# Refining a minibinder against the UV-damage endonuclease of Haladaptatus pallidirubidus

A methionine closes a short helix near the start of this endonuclease, its flexible, hydrophobic side chain facing a 77-residue minibinder. The binder lays helices against this patch and runs its tail along a nearby target strand. All structures and binding effects described here are computed predictions, and none is an experimental measurement.

Target sequence: MIDLENHGTILDAMGLPRTPYNAINIHIGAHYGDKEATSERFCEHFRRLSPAVRKRLTVENDDTESLWSIPELVDAIYDRLEIPITYDALHHQFTSRGLTFREALTRATETWETTPIIHYSESRRLHEADPSIRPQNHSDYVIGPIHTYGTGADVMIEAKQKELAVLRYQNTTQSA

Starting binder: SRARERLARVARRVLRALERRPPLPPARFAASRGDRREGLVRLLRRYEGKDSDPADELPEALAKIARNFNYIIRIED

Computed backbone of the complex, before any changes:
């Protein structure tokens, strides 16, 4: 948690207002078979964080089936602390809990009072057609289509080629 | 000194990546995202020029932010 405080200090130094749009985004991670105890420890720690961190903190769904899904984060974290929940489209495929992409994205973006941010990436395994690659690994580029379902969310592109991936996506979708 | 060396490497890497960058259409980026990139560049140049006295923890946090930097786009109708 000292690392989170340093993140908050850096974002302040960059001149970014303390809002969830300038997010410090985290995963809850391991719960050791006891999500309730883990949620309680998280809430206790949250109360000790500075405003630079608390006002920017967001929590994202996991890519491992046993960990945290969108509905679980809404119930355990948002309902208790009003921390916005960040939807990651690739991760949702592994923790869907029976929700469609639209349902999960909508549930998460409704937790935001500012313009929501969602995360979008594509599977490197699928892009390279290589079954030895973990399906959760990010591809170099993204093809889409990327859906925000009318929520007004902005999209963080999580592709290994960074700005090149953004430019390729934008050029491809504009050339229709 | 090790932390300062790491910060200098991070700063050079990010600044070099920005120099290779093709022009981005402004209408495709949220205004606050553009400010975030420029804020990061300003901070990196201060550390590259050694005008500031960073805390020992700040170089690690800055390195993580720079390493994990991703672009936010707006999907328009």
């Amino acid at each position: 948690m000292i690392d989170l405080e340093n993140h908050g200090t850096i974002l302040d130094a960059m001149g970014l207002p303390r809002t969830p749009y300038n997010a410090i985004n985290i995963h809850i991670g391991a719960h050791y078979g006891d999500k309730e105890a883990t949620s309680e420890r998280f809430c206790e720690h949250f109360r000790r964080l500075s405003p630079a961190v608390r006002k920017r903190l967001t929590v994202e769904n996991d890519d491992t089936e046993s960990l945290w899904s969108i509905p679980e984060l809404v119930d355990a974290i948002y309902d208790r602390l009003e921390i916005p929940i960040t939807y990651d489209a690739l991760h949702h495929q592994f923790t869907s809990r029976g929700l469609t992409f639209r349902e999960a994205l909508t549930r998460a973006t409704e937790t935001w009072e500012t313009t929501p941010i969602i995360h979008y990436s594509e599977s490197r395994r699928l892009h390279e057609a290589d079954p030895s690659i973990r399906p959760q690994n990010h591809s170099d580029y993204v093809i889409g289509p990327i859906h925000t379902y009318g929520t007004g969310a902005d999209v963080m592109i999580e592709a290994k080629q960074k700005e090149l991936a953004v430019l390729r996506y934008q050029n491809t979708t504009q050339s229709a | 000194s090790r932390a300062r060396e790491r910060l200098a490497r991070v700063a050079r890497r990010v600044l070099r990546a920005l120099e290779r960058r093709p022009p981005l259409p402004p209408a495709r980026f949220a205004a606050s995202r553009g400010d975030r990139r420029e804020g990061l560049v300003r901070l990196l140049r201060r550390y590259e020029g050694k005008d500031s006295d960073p805390a020992d923890e700040l170089p690690e946090a800055l390195a993580k932010i720079a390493r994990n930097f991703n672009y936010i786009i707006r999907i328009e109708d």

Each step alters the reference, meaning the best design so far, and is compared with it. Substitutions are always in the binder.

## Step 1: p.Ile65Leu

Predicted affinity is about the same. On the binder's third helix, leucine covers target His7 and Ile10 just as isoleucine does, in keeping with their similar size and chemistry. Binder Pro25 and Phe29 pick up contacts elsewhere without evident benefit, and the starting design remains the reference.

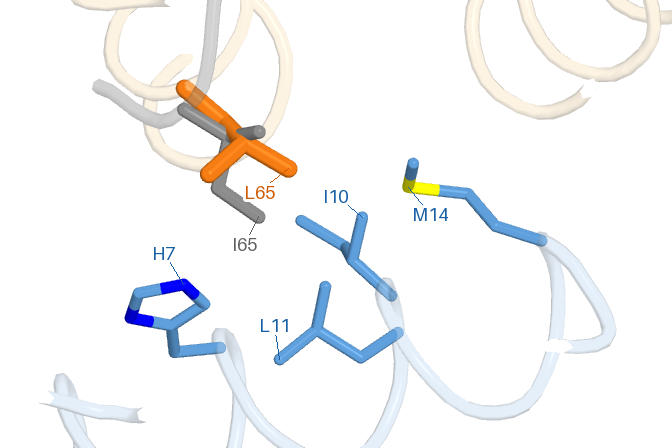
p.Ile65Leu beside target His7, Ile10, Leu11 and Met14, with the old side chain gray, the new one orange and target residues blue. The close-ups each come from a single predicted structure, whose polar contacts are dashed; the discussion ignores those that don't recur across predictions.

## Step 2: p.Leu24Val

This substitution leaves predicted affinity essentially unchanged. The shorter valine still reaches target Leu167 from its loop, so either aliphatic side chain seems adequate. Binder Arg28 loses touch with target Gln174, and the reference keeps Leu24.

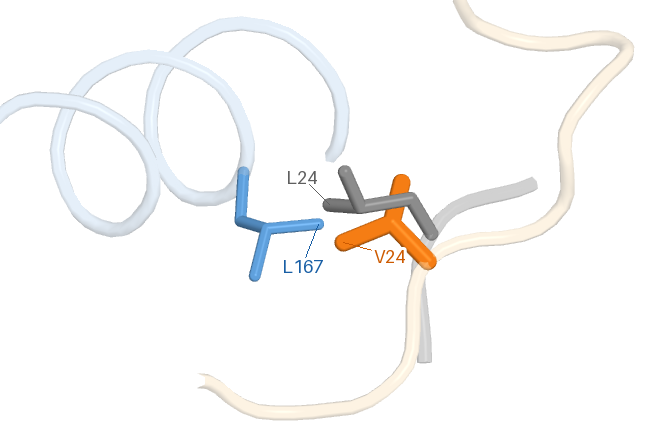
p.Leu24Val next to target Leu167.

## Step 3: p.Arg36Ser

Predicted affinity falls. Arg36, on the second helix, rests against target Leu16, while the serine variant cannot be placed reliably. Arginine's long hydrocarbon stem may provide a nonpolar surface that serine is too short to supply. Arg36 stays.

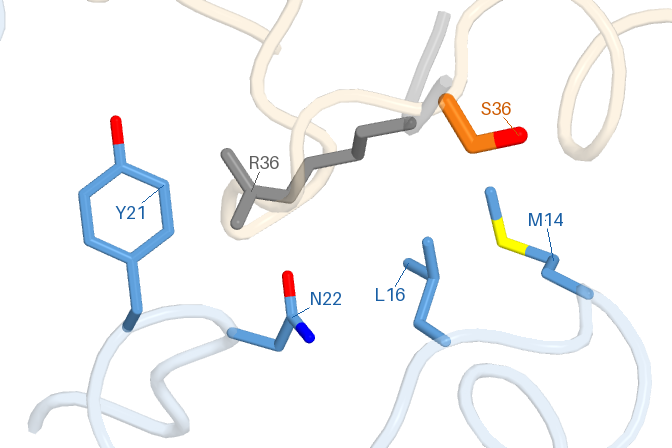
p.Arg36Ser with target Met14, Leu16, Tyr21 and Asn22.

## Step 4: p.Leu43Asn

With asparagine here, predicted affinity falls sharply. Leu43 sits on the second helix against target Ile10, Ala13 and Met14, and the variant has no dependable binding position. A polar amide on this hydrophobic patch would probably give up water without finding hydrogen-bond partners. Leucine is retained.

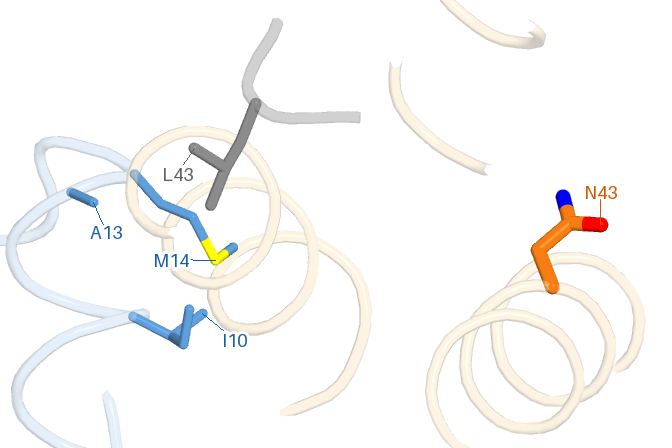
p.Leu43Asn, with the variant laid onto the earlier design's pose, near target Ile10, Ala13 and Met14.

## Step 5: p.Leu62Phe and p.Arg74His

Predicted affinity is lower for the pair. In the reference, Leu62 of the third helix touches target Ile10, and Arg74 in the tail forms a salt bridge with target Asp154. The variant's placement is uncertain. Phenylalanine might crowd the helix, and the shorter, mostly neutral histidine might lose the bridge, but their effects cannot be separated. Neither is kept.

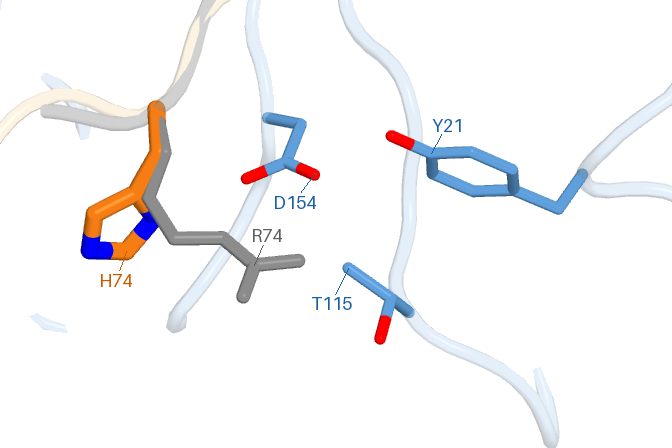
p.Arg74His with target Tyr21, Thr115 and Asp154.

## Step 6: p.Tyr71Asn

Predicted affinity falls with this change to the tail. Tyr71 makes a backbone hydrogen bond with target Ile157 and lies against Lys162, Glu163 and Val166. The asparagine variant yields no trustworthy arrangement, perhaps because a small polar group covers that surface poorly. The reference is unchanged.

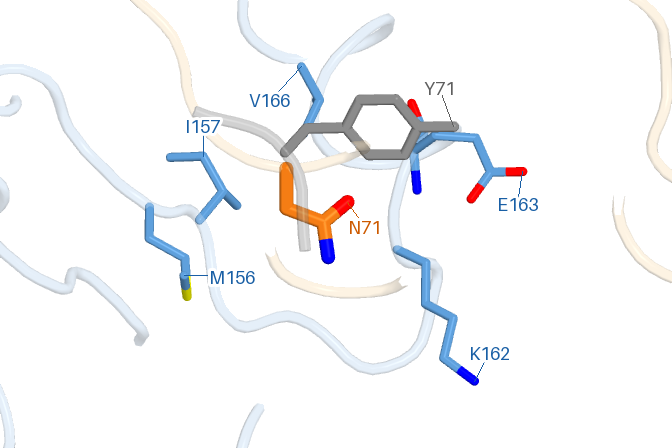
p.Tyr71Asn among target Met156, Ile157, Lys162, Glu163 and Val166.

## Step 7: p.Tyr71Pro

Predicted affinity rises. Proline keeps the backbone bond to target Ile157, necessarily through its carbonyl, and still meets Lys162, Glu163 and Val166. Like tyrosine and unlike asparagine, it offers a nonpolar ring, and it may also stiffen the tail in a suitable shape.

Other contacts shift too: binder Leu24 reaches target Glu163 and Arg33 forms a salt bridge with it, while binder Phe69 loses its backbone bond to target Lys162. Pro71 enters the reference.

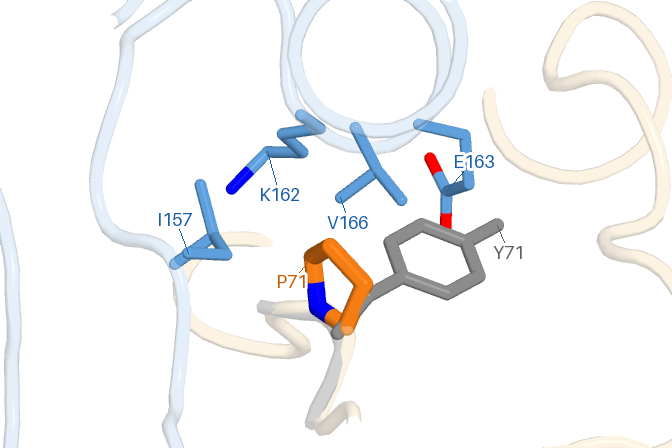
p.Tyr71Pro with target Ile157, Lys162, Glu163 and Val166.

## Step 8: p.Lys64Glu

Reversing this charge gives higher predicted affinity. Neither residue holds a steady target contact from this spot on the third helix. Binder Asn70 gains packing against target Glu158, but the contacts do not really explain the result. Glu64 is carried forward.

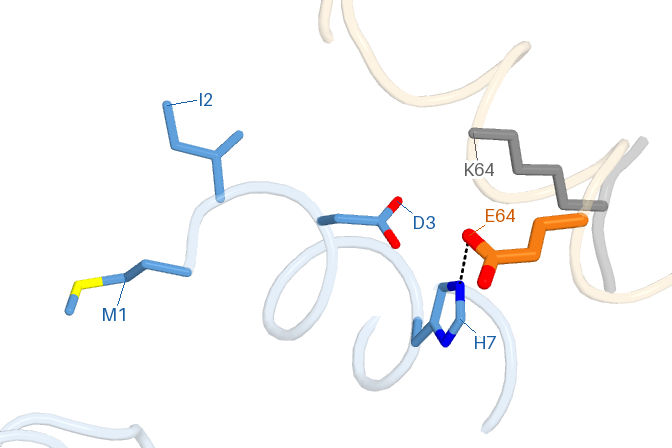
p.Lys64Glu near target Met1, Ile2, Asp3 and His7.

## Step 9: p.Arg21Ile

Here predicted affinity falls. From its loop, Arg21 forms a salt bridge with target Glu163, despite lying near the like-charged Lys162. Isoleucine touches Glu163 but cannot pair with its charge. Binder Pro22 also loses target Glu163 and Leu167, and Leu24 loses Val166, suggesting that the bridge helps seat the loop. Arg21 stays.

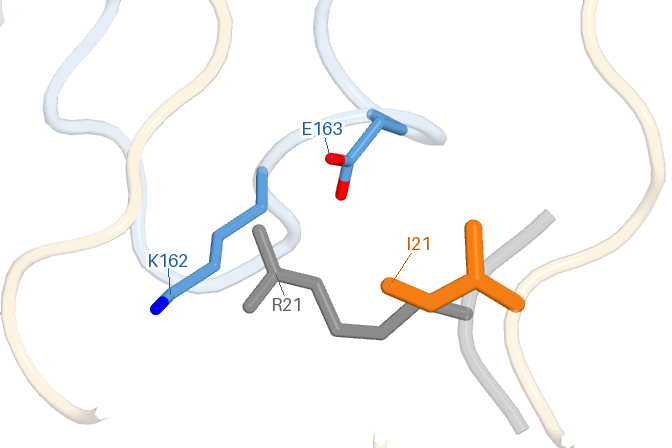
p.Arg21Ile beside target Lys162 and Glu163.

## Step 10: p.Ala30Gly

Predicted affinity barely moves. Ala30, in a loop, only grazes target Tyr21 and Asp154, and glycine makes no lasting contact. The methyl group apparently contributes little, and the reference stands.

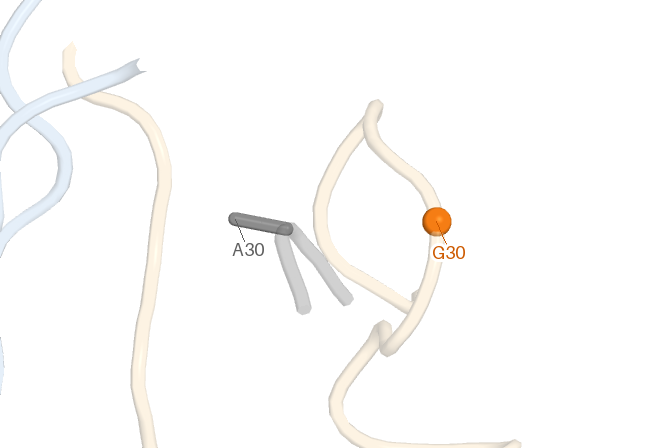
p.Ala30Gly, with the old binder laid onto the new pose and no target residue close enough to draw.

## Step 11: p.Ile65Leu

On the present reference, predicted affinity rises. Leucine keeps target His7 and Ile10 and now also reaches Leu11. The same substitution was neutral in step 1, before Pro71 and Glu64 were present. Those changes may position the helix so that leucine, which branches farther from the backbone, can use its reach. Leu65 is adopted.

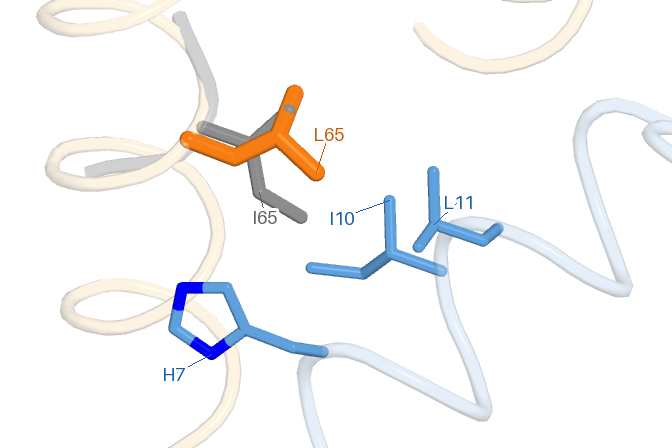
p.Ile65Leu against target His7, Ile10 and Leu11.

## Step 12: p.Val14Leu

Predicted affinity is lower. Position 14, on the binder's first helix, has no steady target contact with either side chain. Yet binder Leu43 and Leu58 both lose target Ile10, while Pro59 gains it and Arg42 bonds to the backbone of target Ala13. The larger residue may disturb how the binder's helices fit together. Val14 remains.

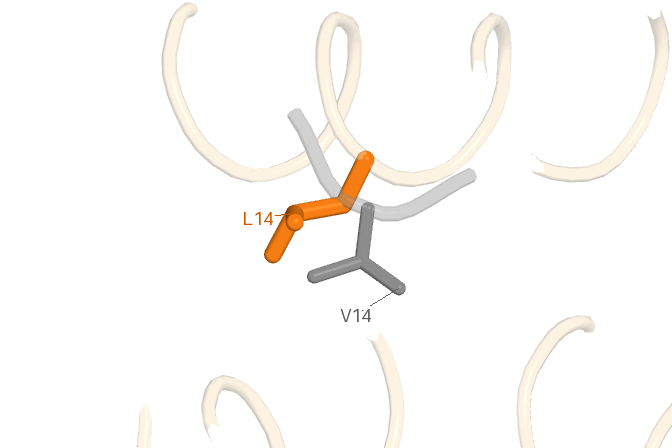
p.Val14Leu, with no target residue close enough to draw.

## Step 13: p.Ile73Tyr

A large fall in predicted affinity follows. Ile73 in the tail makes a backbone hydrogen bond with target Val155 and nestles against Ile157 and Val166. Tyrosine keeps the bond and Val166 but loses Ile157, and binder Leu65 comes away from target Leu11. The ring is probably too bulky for this space, so isoleucine stays.

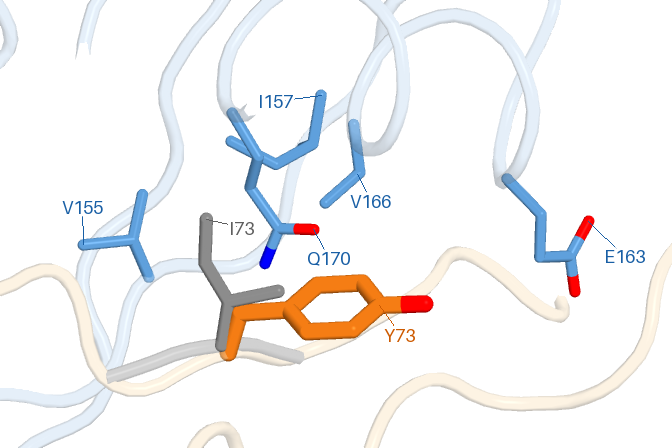
p.Ile73Tyr with target Val155, Ile157, Glu163, Val166 and Gln170.

## Step 14: p.Gly39Trp

Predicted affinity is much lower. Gly39, on the second helix, just brushes target Met14. Tryptophan finds no stable contact, the binder shifts, and its Pro22 leaves target Glu163 and Leu167. This close approach seems to leave no room for a large ring. Glycine is kept.

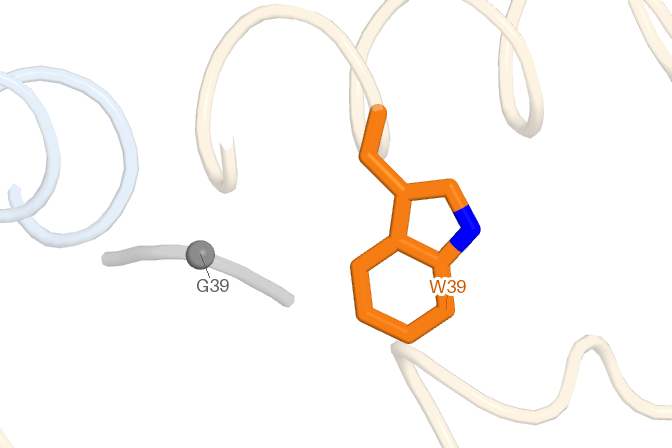
p.Gly39Trp, with the old binder laid onto the new pose and no target residue close enough to draw.

## Step 15: p.Leu18Val and p.Ala61Ser

Together these make predicted affinity fall steeply. Position 18, on the first helix, stays clear of the target. On the third helix, Ser61 adds a hydrogen bond to target Asn6, which alanine only touches. Binder Arg36 also gains hydrogen bonds, but Leu43 loses target Ile10, Pro22 loses Leu167 and Asn70 loses Glu158. The new bonds apparently cannot offset the lost packing. Neither substitution can be blamed alone, and both are dropped.

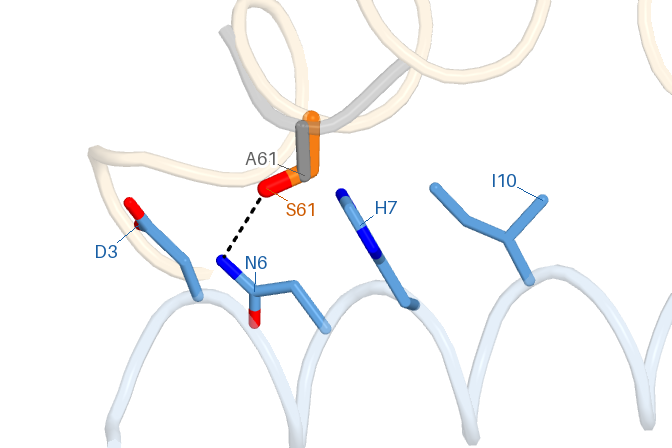
p.Ala61Ser with target Asp3, Asn6, His7 and Ile10.

## Step 16: p.Phe29Glu and p.Glu57Ser

Predicted affinity is higher with both. In the loop, Phe29 has no steady target contact, whereas glutamate lies against target Tyr21 and hydrogen-bonds to Thr115. On the third helix, Glu57 touches target Ile2, while serine bonds to Asn6 through both backbone and side chain. Either polar pairing could account for the gain, and both substitutions are kept.

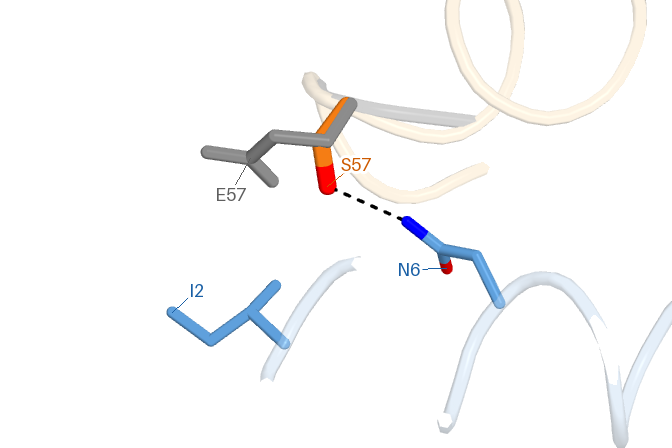
p.Glu57Ser near target Ile2 and Asn6.

## The resulting design

The best design carries p.Phe29Glu, p.Glu57Ser, p.Lys64Glu, p.Ile65Leu and p.Tyr71Pro. Its predicted affinity is far higher than that of the starting binder, and its interface is modelled with confidence.

Final binder: SRARERLARVARRVLRALERRPPLPPAREAASRGDRREGLVRLLRRYEGKDSDPADSLPEALAELARNFNPIIRIED

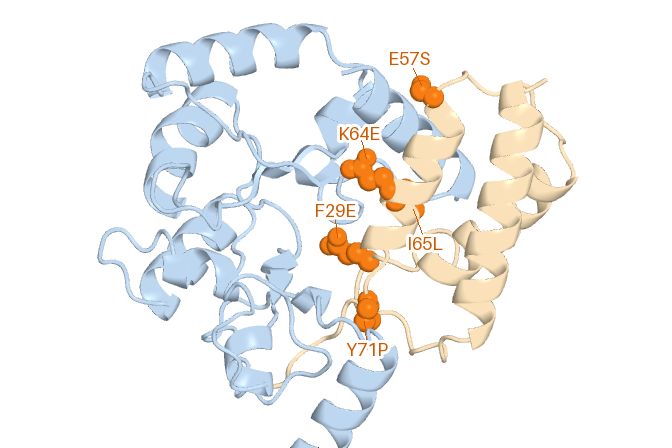
The whole final complex, with the target pale blue, the binder pale orange and side chains that differ from the start as orange spheres.

## What this target wants from a binder

The predictions favor aliphatic side chains over target Ile10, Leu11, Ala13 and Met14, notably binder Leu43 and, in the final background, Leu65. Along the target strand, they favor backbone bonds to Val155 and Ile157, made by a compact, hydrophobic Ile73 and a rigid Pro71.

Around these anchors, the models prefer long arginines at binder positions 21 and 36, pairing with target Glu163 and covering Leu16. Glu29 and Ser57, supported only as a pair, supply polar partners for target Thr115 and Asn6. Glu64 is favored for unclear reasons, even though it ends up near the like-charged target Asp3.

The predictions argue against asparagine at binder positions 43 and 71, large rings at 39 and 73, and extra bulk at 14. They also caution against judging a design by its new hydrogen bonds when hydrophobic packing is lost elsewhere.